How do you hold on to a protein surface that is greasy in the middle and charged around the edges? That was the problem at this site on a bacterial HTH arsR-type domain-containing protein, where helices presented leucines, valines and aromatic rings alongside arginines and a glutamate. A binder had to cover the hydrocarbon without stranding a charge away from water.

The target's sequence was: MTEFDEEDRADALFHALADRTRRDIMRRVLAGEYSVSALAAKYDMSFAAVQKHVAVLQKAGLLTKRRDGREQLASGDVTAVRSVASMLTELEQVWRGRIARIDELLASDPTSHTEPKE

We started from this minibinder of 67 residues: MSESESEELEVMMEELQSIKKDFKKYLKKENSKSDSSEKKRDKKKMLVIFIALAEFLLDILEIMLNN

Predicted complex (target, then binder):
């Protein structure tokens, strides 16, 4: 359960933050609360397009909304920021190990099937 | 903010700057290879995104520190 949930969460976080507009939205909502209409006014795109970006961030757990009267207020989840930082640390370690190991193996050994596939 | 929390954020920023430097180095290696396979293009694209994510996190941590 835990390992499957971690992979799904990491995929959702990466997908949500791969987009430049969604990263910019996160910069704003981690610095303060914004109504969805106030966010939409910041971008040169339709209100519906901004709402879709907000929905992706919310589904990934990076952003929460709360109702304040007739408004929906968006704010960023700081704990999710730490999760993304941990994900990048792990990815860098994997990349460093894979690139160094593969380059050494290819230079001295024509076979590259010493590690099992997972 | 407590002194312990501020120190934690600064350590995280240093780690992210190191990670960003490493991803840039990995991207430079990928750009120097004469390999045009679809997997290599995807690999370069992911590295570009990882660098952008590291920069994004550094921006956020700076905001949290200068609050």
């Amino acid at each position: 359960m835990t390992e499957f949930d971690e992979e799904d969460r990491a995929d959702a976080l990466f997908h949500a933050l791969a987009d430049r507009t969604r990263r910019d939205i996160m910069r704003r909502v981690l610095a303060g609360e914004y109504s969805v209409s106030a966010l939409a006014a910041k971008y040169d795109m339709s209100f519906a397009a901004v709402q879709k970006h907000v929905a992706v961030l919310q589904k990934a757990g990076l952003l929460t909304k709360r109702r304040d009267g007739r408004e929906q207020l968006a704010s960023g989840d700081v704990t999710a920021v730490r999760s993304v930082a941990s994900m990048l640390t792990e990815l860098e370690q994997v990349w460093r190990g894979r690139i160094a190991r593969i380059d050494e193996l290819l230079a001295s050994d024509p076979t590259s099937h010493t590690e099992p596939k997972e | 903010m407590s002194e312990s929390e501020s120190e934690e954020l600064e350590v995280m920023m240093e780690e992210l700057q190191s990670i960003k430097k490493d991803f840039k180095k990995y991207l430079k290696k990928e750009n120097s290879k004469s390999d045009s396979s679809e997997k290599k293009r995807d690999k370069k694209k992911m590295l570009v995104i990882f660098i952008a994510l590291a920069e994004f996190l550094l921006d956020i941590l700076e905001i949290m520190l200068n609050n």

Its first helix lay against target T89, E92 and W95, while its second ran from target W95 past F14 and L88 to R27 and V81. Every structure and every effect on binding here came from computation, with nothing measured at the bench. Each design was built on the best so far, which I'll call the baseline.

In the first design, A52->G/L53->F/I60->M rendered the binder less potent in the prediction. Binder L53 had nestled against target F14, L17 and L88, I60 had met target R27, L30 and V81, and A52 had only grazed target R23. Glycine tends to loosen a helix, and phenylalanine may have crowded the leucine's space, but the model found no reliable pose in which to check either idea.

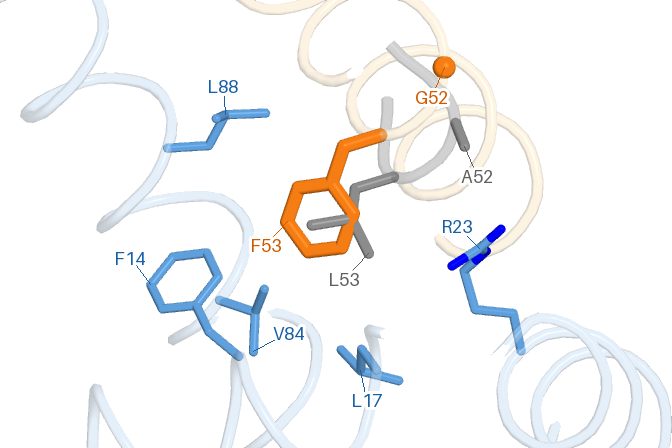
Binder L53->F and A52->G near target F14, L17, R23 and L88, with old side chains gray, new ones orange and target residues blue. In every panel, a dashed line is a polar contact in that particular model; only those that persist from model to model count as bonds in the text.

The model suggested that L47->Y/F50->S/L53->E left affinity far lower than before. Binder L47 had rested on target W95, F50 on target F14, L91 and W95, and L53 in the neighboring hydrophobic patch. The new complex could not be placed with confidence, but a hydroxyl and a carboxylate were plausibly poor replacements for hydrocarbon in so oily a spot.

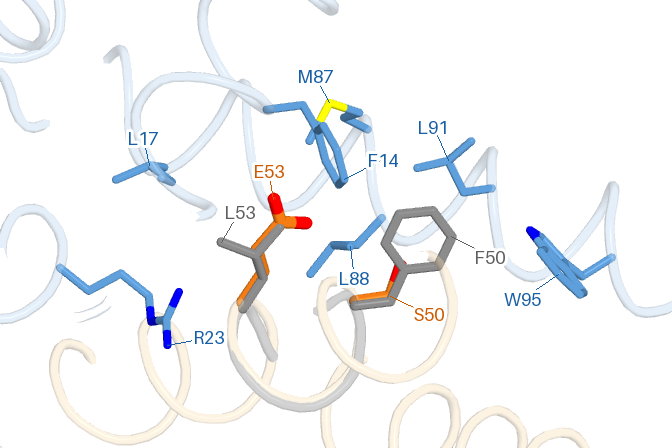
Binder L53->E and F50->S, laid onto the earlier pose, near target F14, L17, L88, L91 and W95.

Next came F23->K, which was flagged for a drop in predicted affinity. The binder's phenylalanine had touched target L91 and E92. Lysine formed a salt bridge with E92 but let go of L91, and binder Y26 lost its hydrogen bond to E92 and its contact with target W95. Apparently the new ion pair could not pay for what was given up.

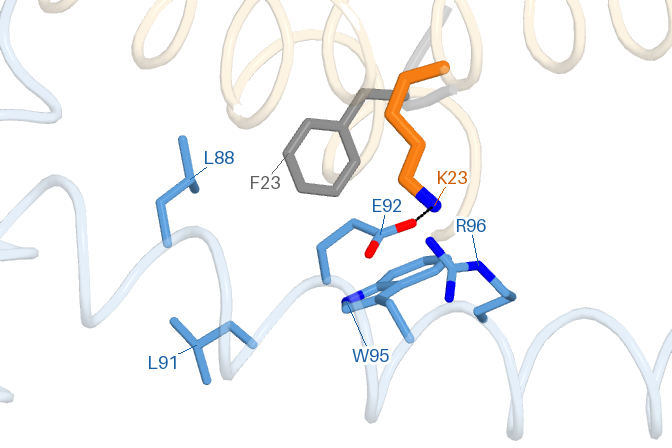
Binder F23->K beside target L91, E92 and W95.

D22->Y/D59->Q/I60->D probably left the binder holding the target much less tightly, by the model's estimate. Binder D22 had sat awkwardly close to target E92, a like charge, while D59 had paired with target R27. No dependable pose emerged. Any relief at position 22 may have been outweighed by losing that salt bridge and putting an acid where I60 had covered target L30 and V81.

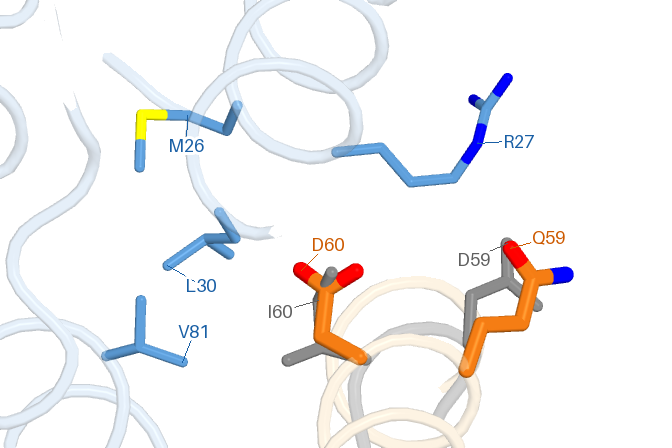
Binder I60->D and D59->Q near target M26, R27, L30 and V81.

F56->W rendered the binder far more potent, according to the prediction. The binder's phenylalanine had lain among target L17, R23, M26 and R27. Tryptophan kept those neighbors, reached target V84 and made a hydrogen bond to the backbone of target R23. An indole offers both a broader face and an NH donor, and this pocket seemed to have a use for each. This design became the baseline.

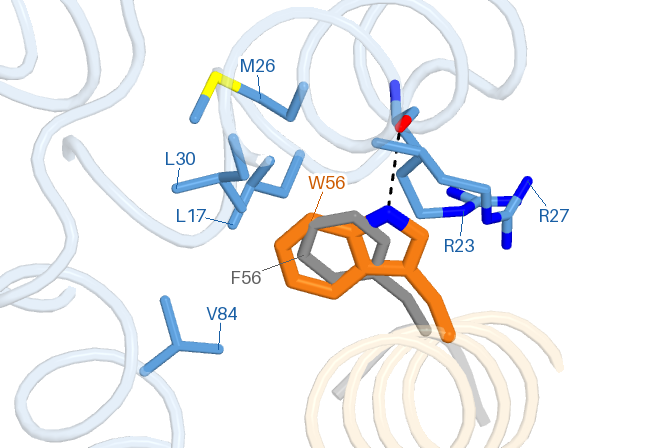
Binder F56->W among target L17, R23, M26, R27 and V84.

The model put affinity far lower after K43->D/M46->F/L57->F. Binder D43 stayed on target W95 and gained a salt bridge to target R98. F46 reached target F14, L91 and W95, where methionine had made no steady contact, and F57 added target L88 to the leucine's V81, V84 and A85. Yet the pose shifted, and binder I19 came away from target T89. The local gains alone did not explain the result.

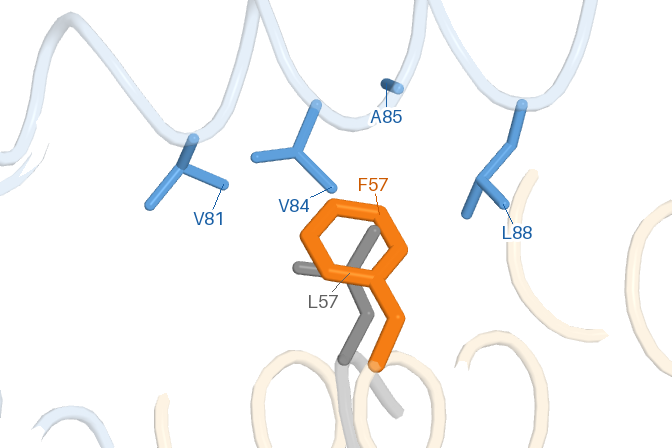
Binder L57->F against target V81, V84, A85 and L88.

With F23->E/L47->I/A54->L, predicted affinity went sharply down. Binder E23 gave up the ring's contacts with target L91 and E92 and merely brushed target W95 and R96. I47 lost the leucine's hold on W95, and L54 found no steady partner where alanine had skimmed target L88. Binder Y26 also lost its hydrogen bond to target E92. Thinner packing around this target helix seemed the likely cost.

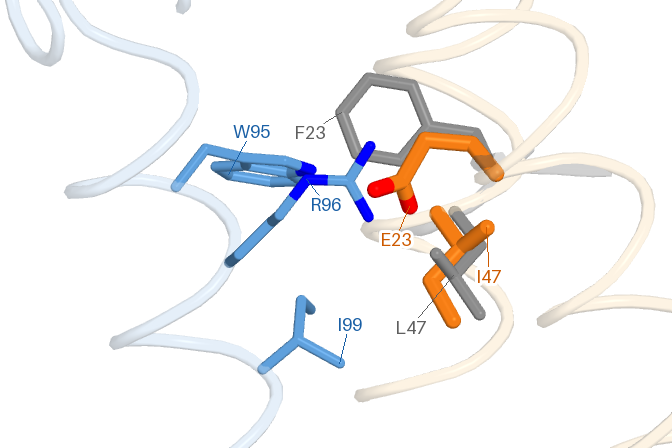
Binder F23->E and L47->I, with the old binder laid onto the new pose, near target W95, R96 and I99.

In all likelihood, the model indicated, E8->I/K43->E/I60->F left the binder gripping much more weakly. Isoleucine at binder position 8 forfeited a salt bridge to target R82, while E43 made one with target R98 and stayed on target W95. F60 touched target L30, just as isoleucine had. The lost ion pair or the added bulk may have mattered, but the contacts did not account for so large a fall.

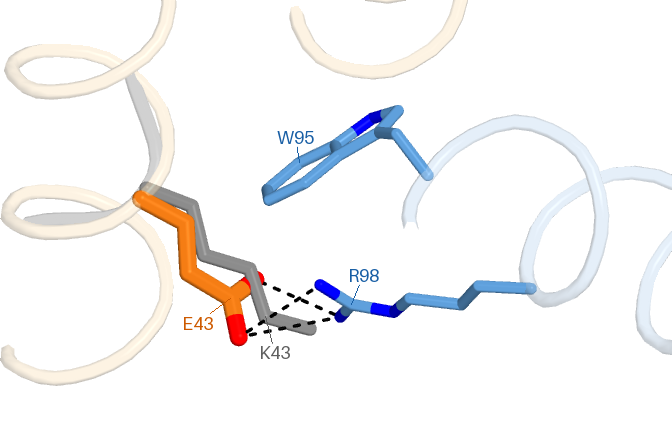
Binder K43->E, with the old binder laid onto the new pose, beside target W95 and R98.

L16->A/K43->D/L57->F made for a more potent binder in the prediction. Binder A16 gave up the leucine's contacts with target A85 and L88, while F57 spread across target V81, V84, A85 and L88. D43 again paired with target R98, where lysine had offered a like charge. Two of these substitutions had already fared badly in the company of M46->F, so context mattered; perhaps trimming position 16 made room for the ring at 57. All three went into the new baseline.

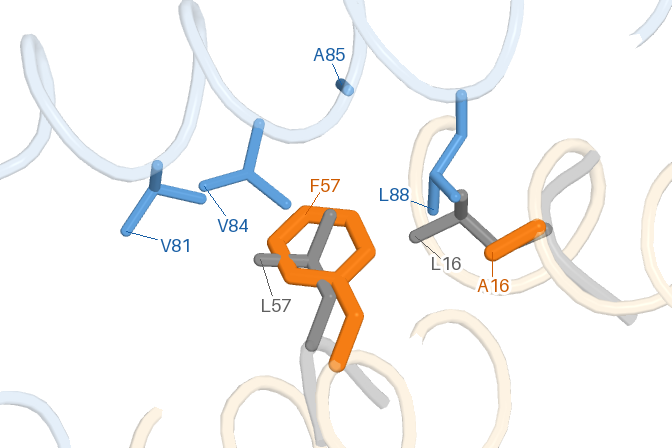
Binder L57->F and L16->A around target V81, V84, A85 and L88.

The model suggested that E8->P/I19->Q/F57->G left affinity far below the baseline's, and it offered no trustworthy pose. Binder E8 had paired with target R82, I19 had leaned on target L88, T89 and E92, and F57 had covered the patch around target V84. Proline and glycine both disfavor helices, so the binder's fold may have suffered along with its contacts.

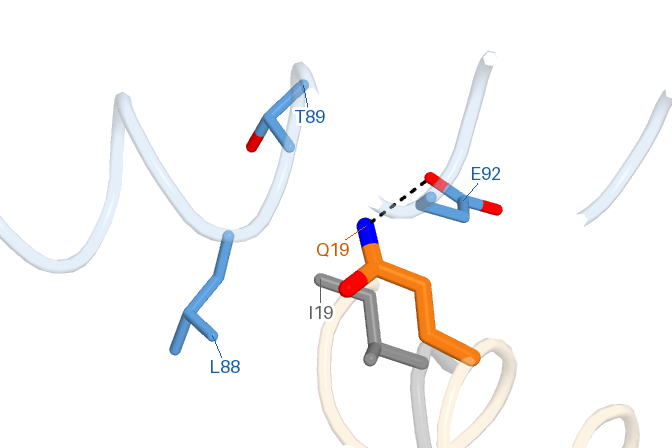
Binder I19->Q near target L88, T89 and E92.

The reversion F57->L registered as a fall in predicted affinity. Leucine still touched target A85 and L88 but no longer reached target V81 or V84. Because nothing else was substituted, this showed that the phenylalanine mattered in this baseline, presumably by spanning more of that hydrophobic stretch.

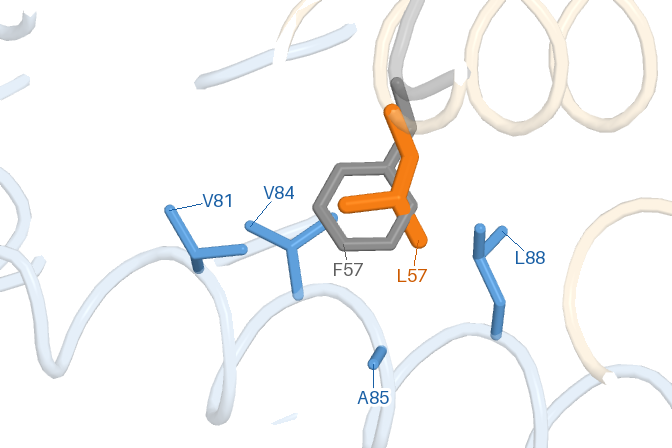
Binder F57->L against target V81, V84, A85 and L88.

F23->D/D43->E/M46->L probably left the binder attached far less tightly, as modelled. Binder F23 had rested on target L91 and E92, D43 on target W95 and R98, and M46 on target F14. Without a credible new pose I could only infer a cause, but the harshest change looked to be replacing a ring with an acid next to the target's own E92.

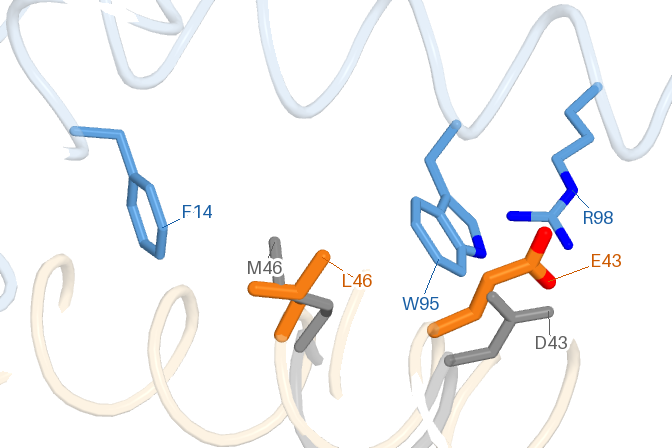
Binder D43->E and M46->L, laid onto the earlier pose, near target F14, W95 and R98.

I49->T rendered the binder neither noticeably more nor less potent in the prediction. Threonine touched target F14 as isoleucine had, although binder M46 slipped off that ring. Both side chains branch at the beta carbon, and the smaller, more polar one apparently sufficed here. The baseline kept its isoleucine.

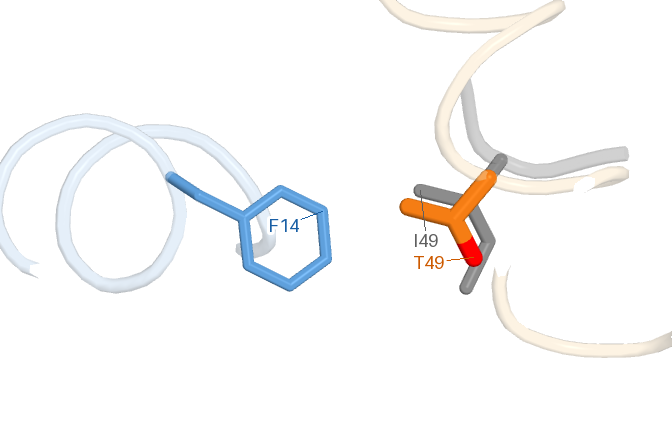
Binder I49->T beside target F14.

According to the model, M12->F/F57->L/L61->F left affinity lower than before. Binder M12 had lain along target V81, R82 and A85, whereas F12 kept only R82. L57 lost target V81, as did binder M64, and F61 hardly reached the target, much like the leucine before it. Rings placed nearby evidently did not make up for the one removed from position 57.

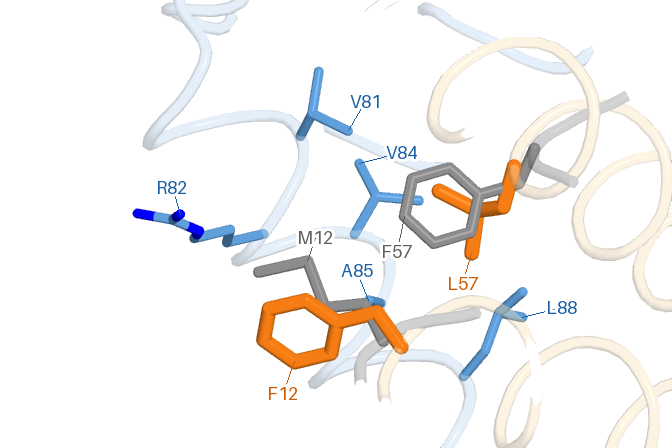
Binder F57->L and M12->F near target V81, R82, V84, A85 and L88.

For Y26->Q/L47->I/F50->I, the predicted affinity pointed down. Binder Y26 had hydrogen-bonded to target E92 and lain against target W95, R96 and I99; glutamine retained only I99. I47 again fell short of W95, and I50 kept target L91 while losing F14 and W95. Each substitution withdrew something from the target's tryptophan, which may have been their shared cost.

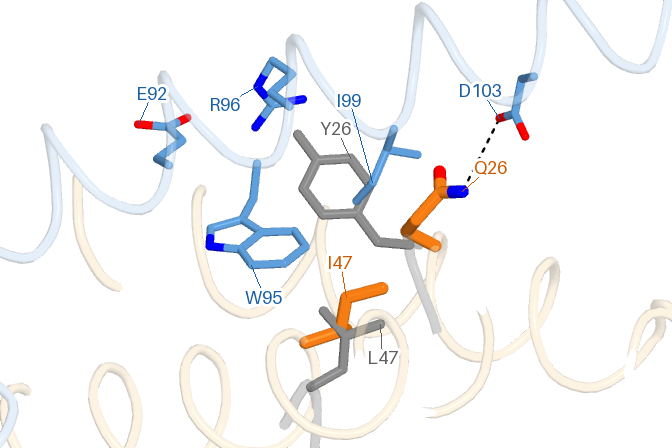
Binder Y26->Q and L47->I near target E92, W95, R96 and I99.

M46->W/I49->T/F50->V probably left the binder holding on more tightly, the model indicated. Where binder M46 had touched only target F14, tryptophan reached F14, L91 and W95, the very residues F50 had covered. V50 kept F14 and L91, and T49 met target F14 and A18. Shrinking position 50 may have cleared space for a ring at 46, which would fit the poor showing of F46 beside F50, though no design tested that alone. All three substitutions were kept.

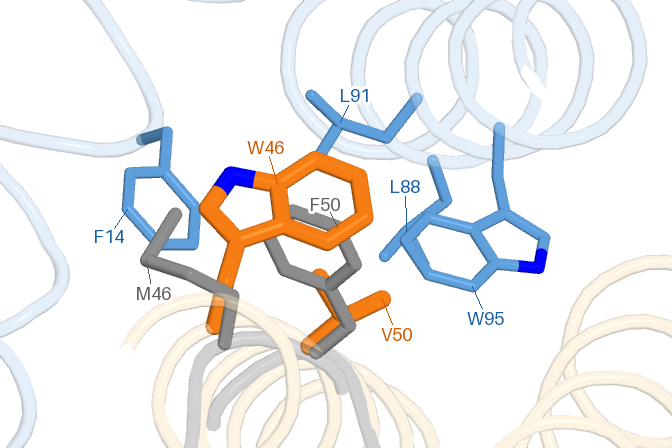
Binder F50->V and M46->W against target F14, L91 and W95.

That was the best design overall, with a confidently modelled interface and predicted binding far stronger than at the start. It carried L16->A/K43->D/M46->W/I49->T/F50->V/F56->W/L57->F.

Its sequence was: MSESESEELEVMMEEAQSIKKDFKKYLKKENSKSDSSEKKRDDKKWLVTVIALAEWFLDILEIMLNN

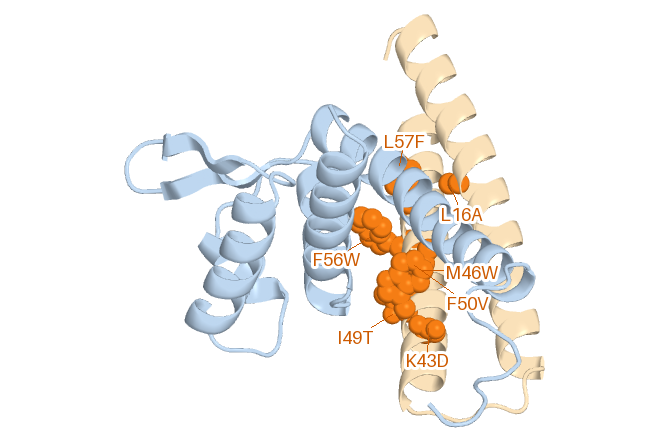
The whole final complex, with the target pale blue, the binder pale orange and side chains that differ from the start as orange spheres.

So what did this target want? The predictions most clearly favored tryptophan at binder position 56, filling the pocket by target L17 and M26 and bonding to the R23 backbone, and phenylalanine at 57, spanning target V81 to L88, in a binder with alanine at 16. They also favored a ring over target F14, L91 and W95, best supplied by binder W46 beside a small V50. Binder F23, Y26 and L47 completed the packing around target W95, with leucine at 53 and isoleucine at 60 on the other hydrophobic patches, while position 49 tolerated threonine. At the edges, binder E8 and D43 faced target R82 and R98, though neither acid was tested alone.

The predictions went against a charge at binder position 23, even one that made a salt bridge. With less certainty, since those substitutions came in groups, they also disfavored acids at 53 or 60, glycine or proline within the helices, and added bulk with no room made for it.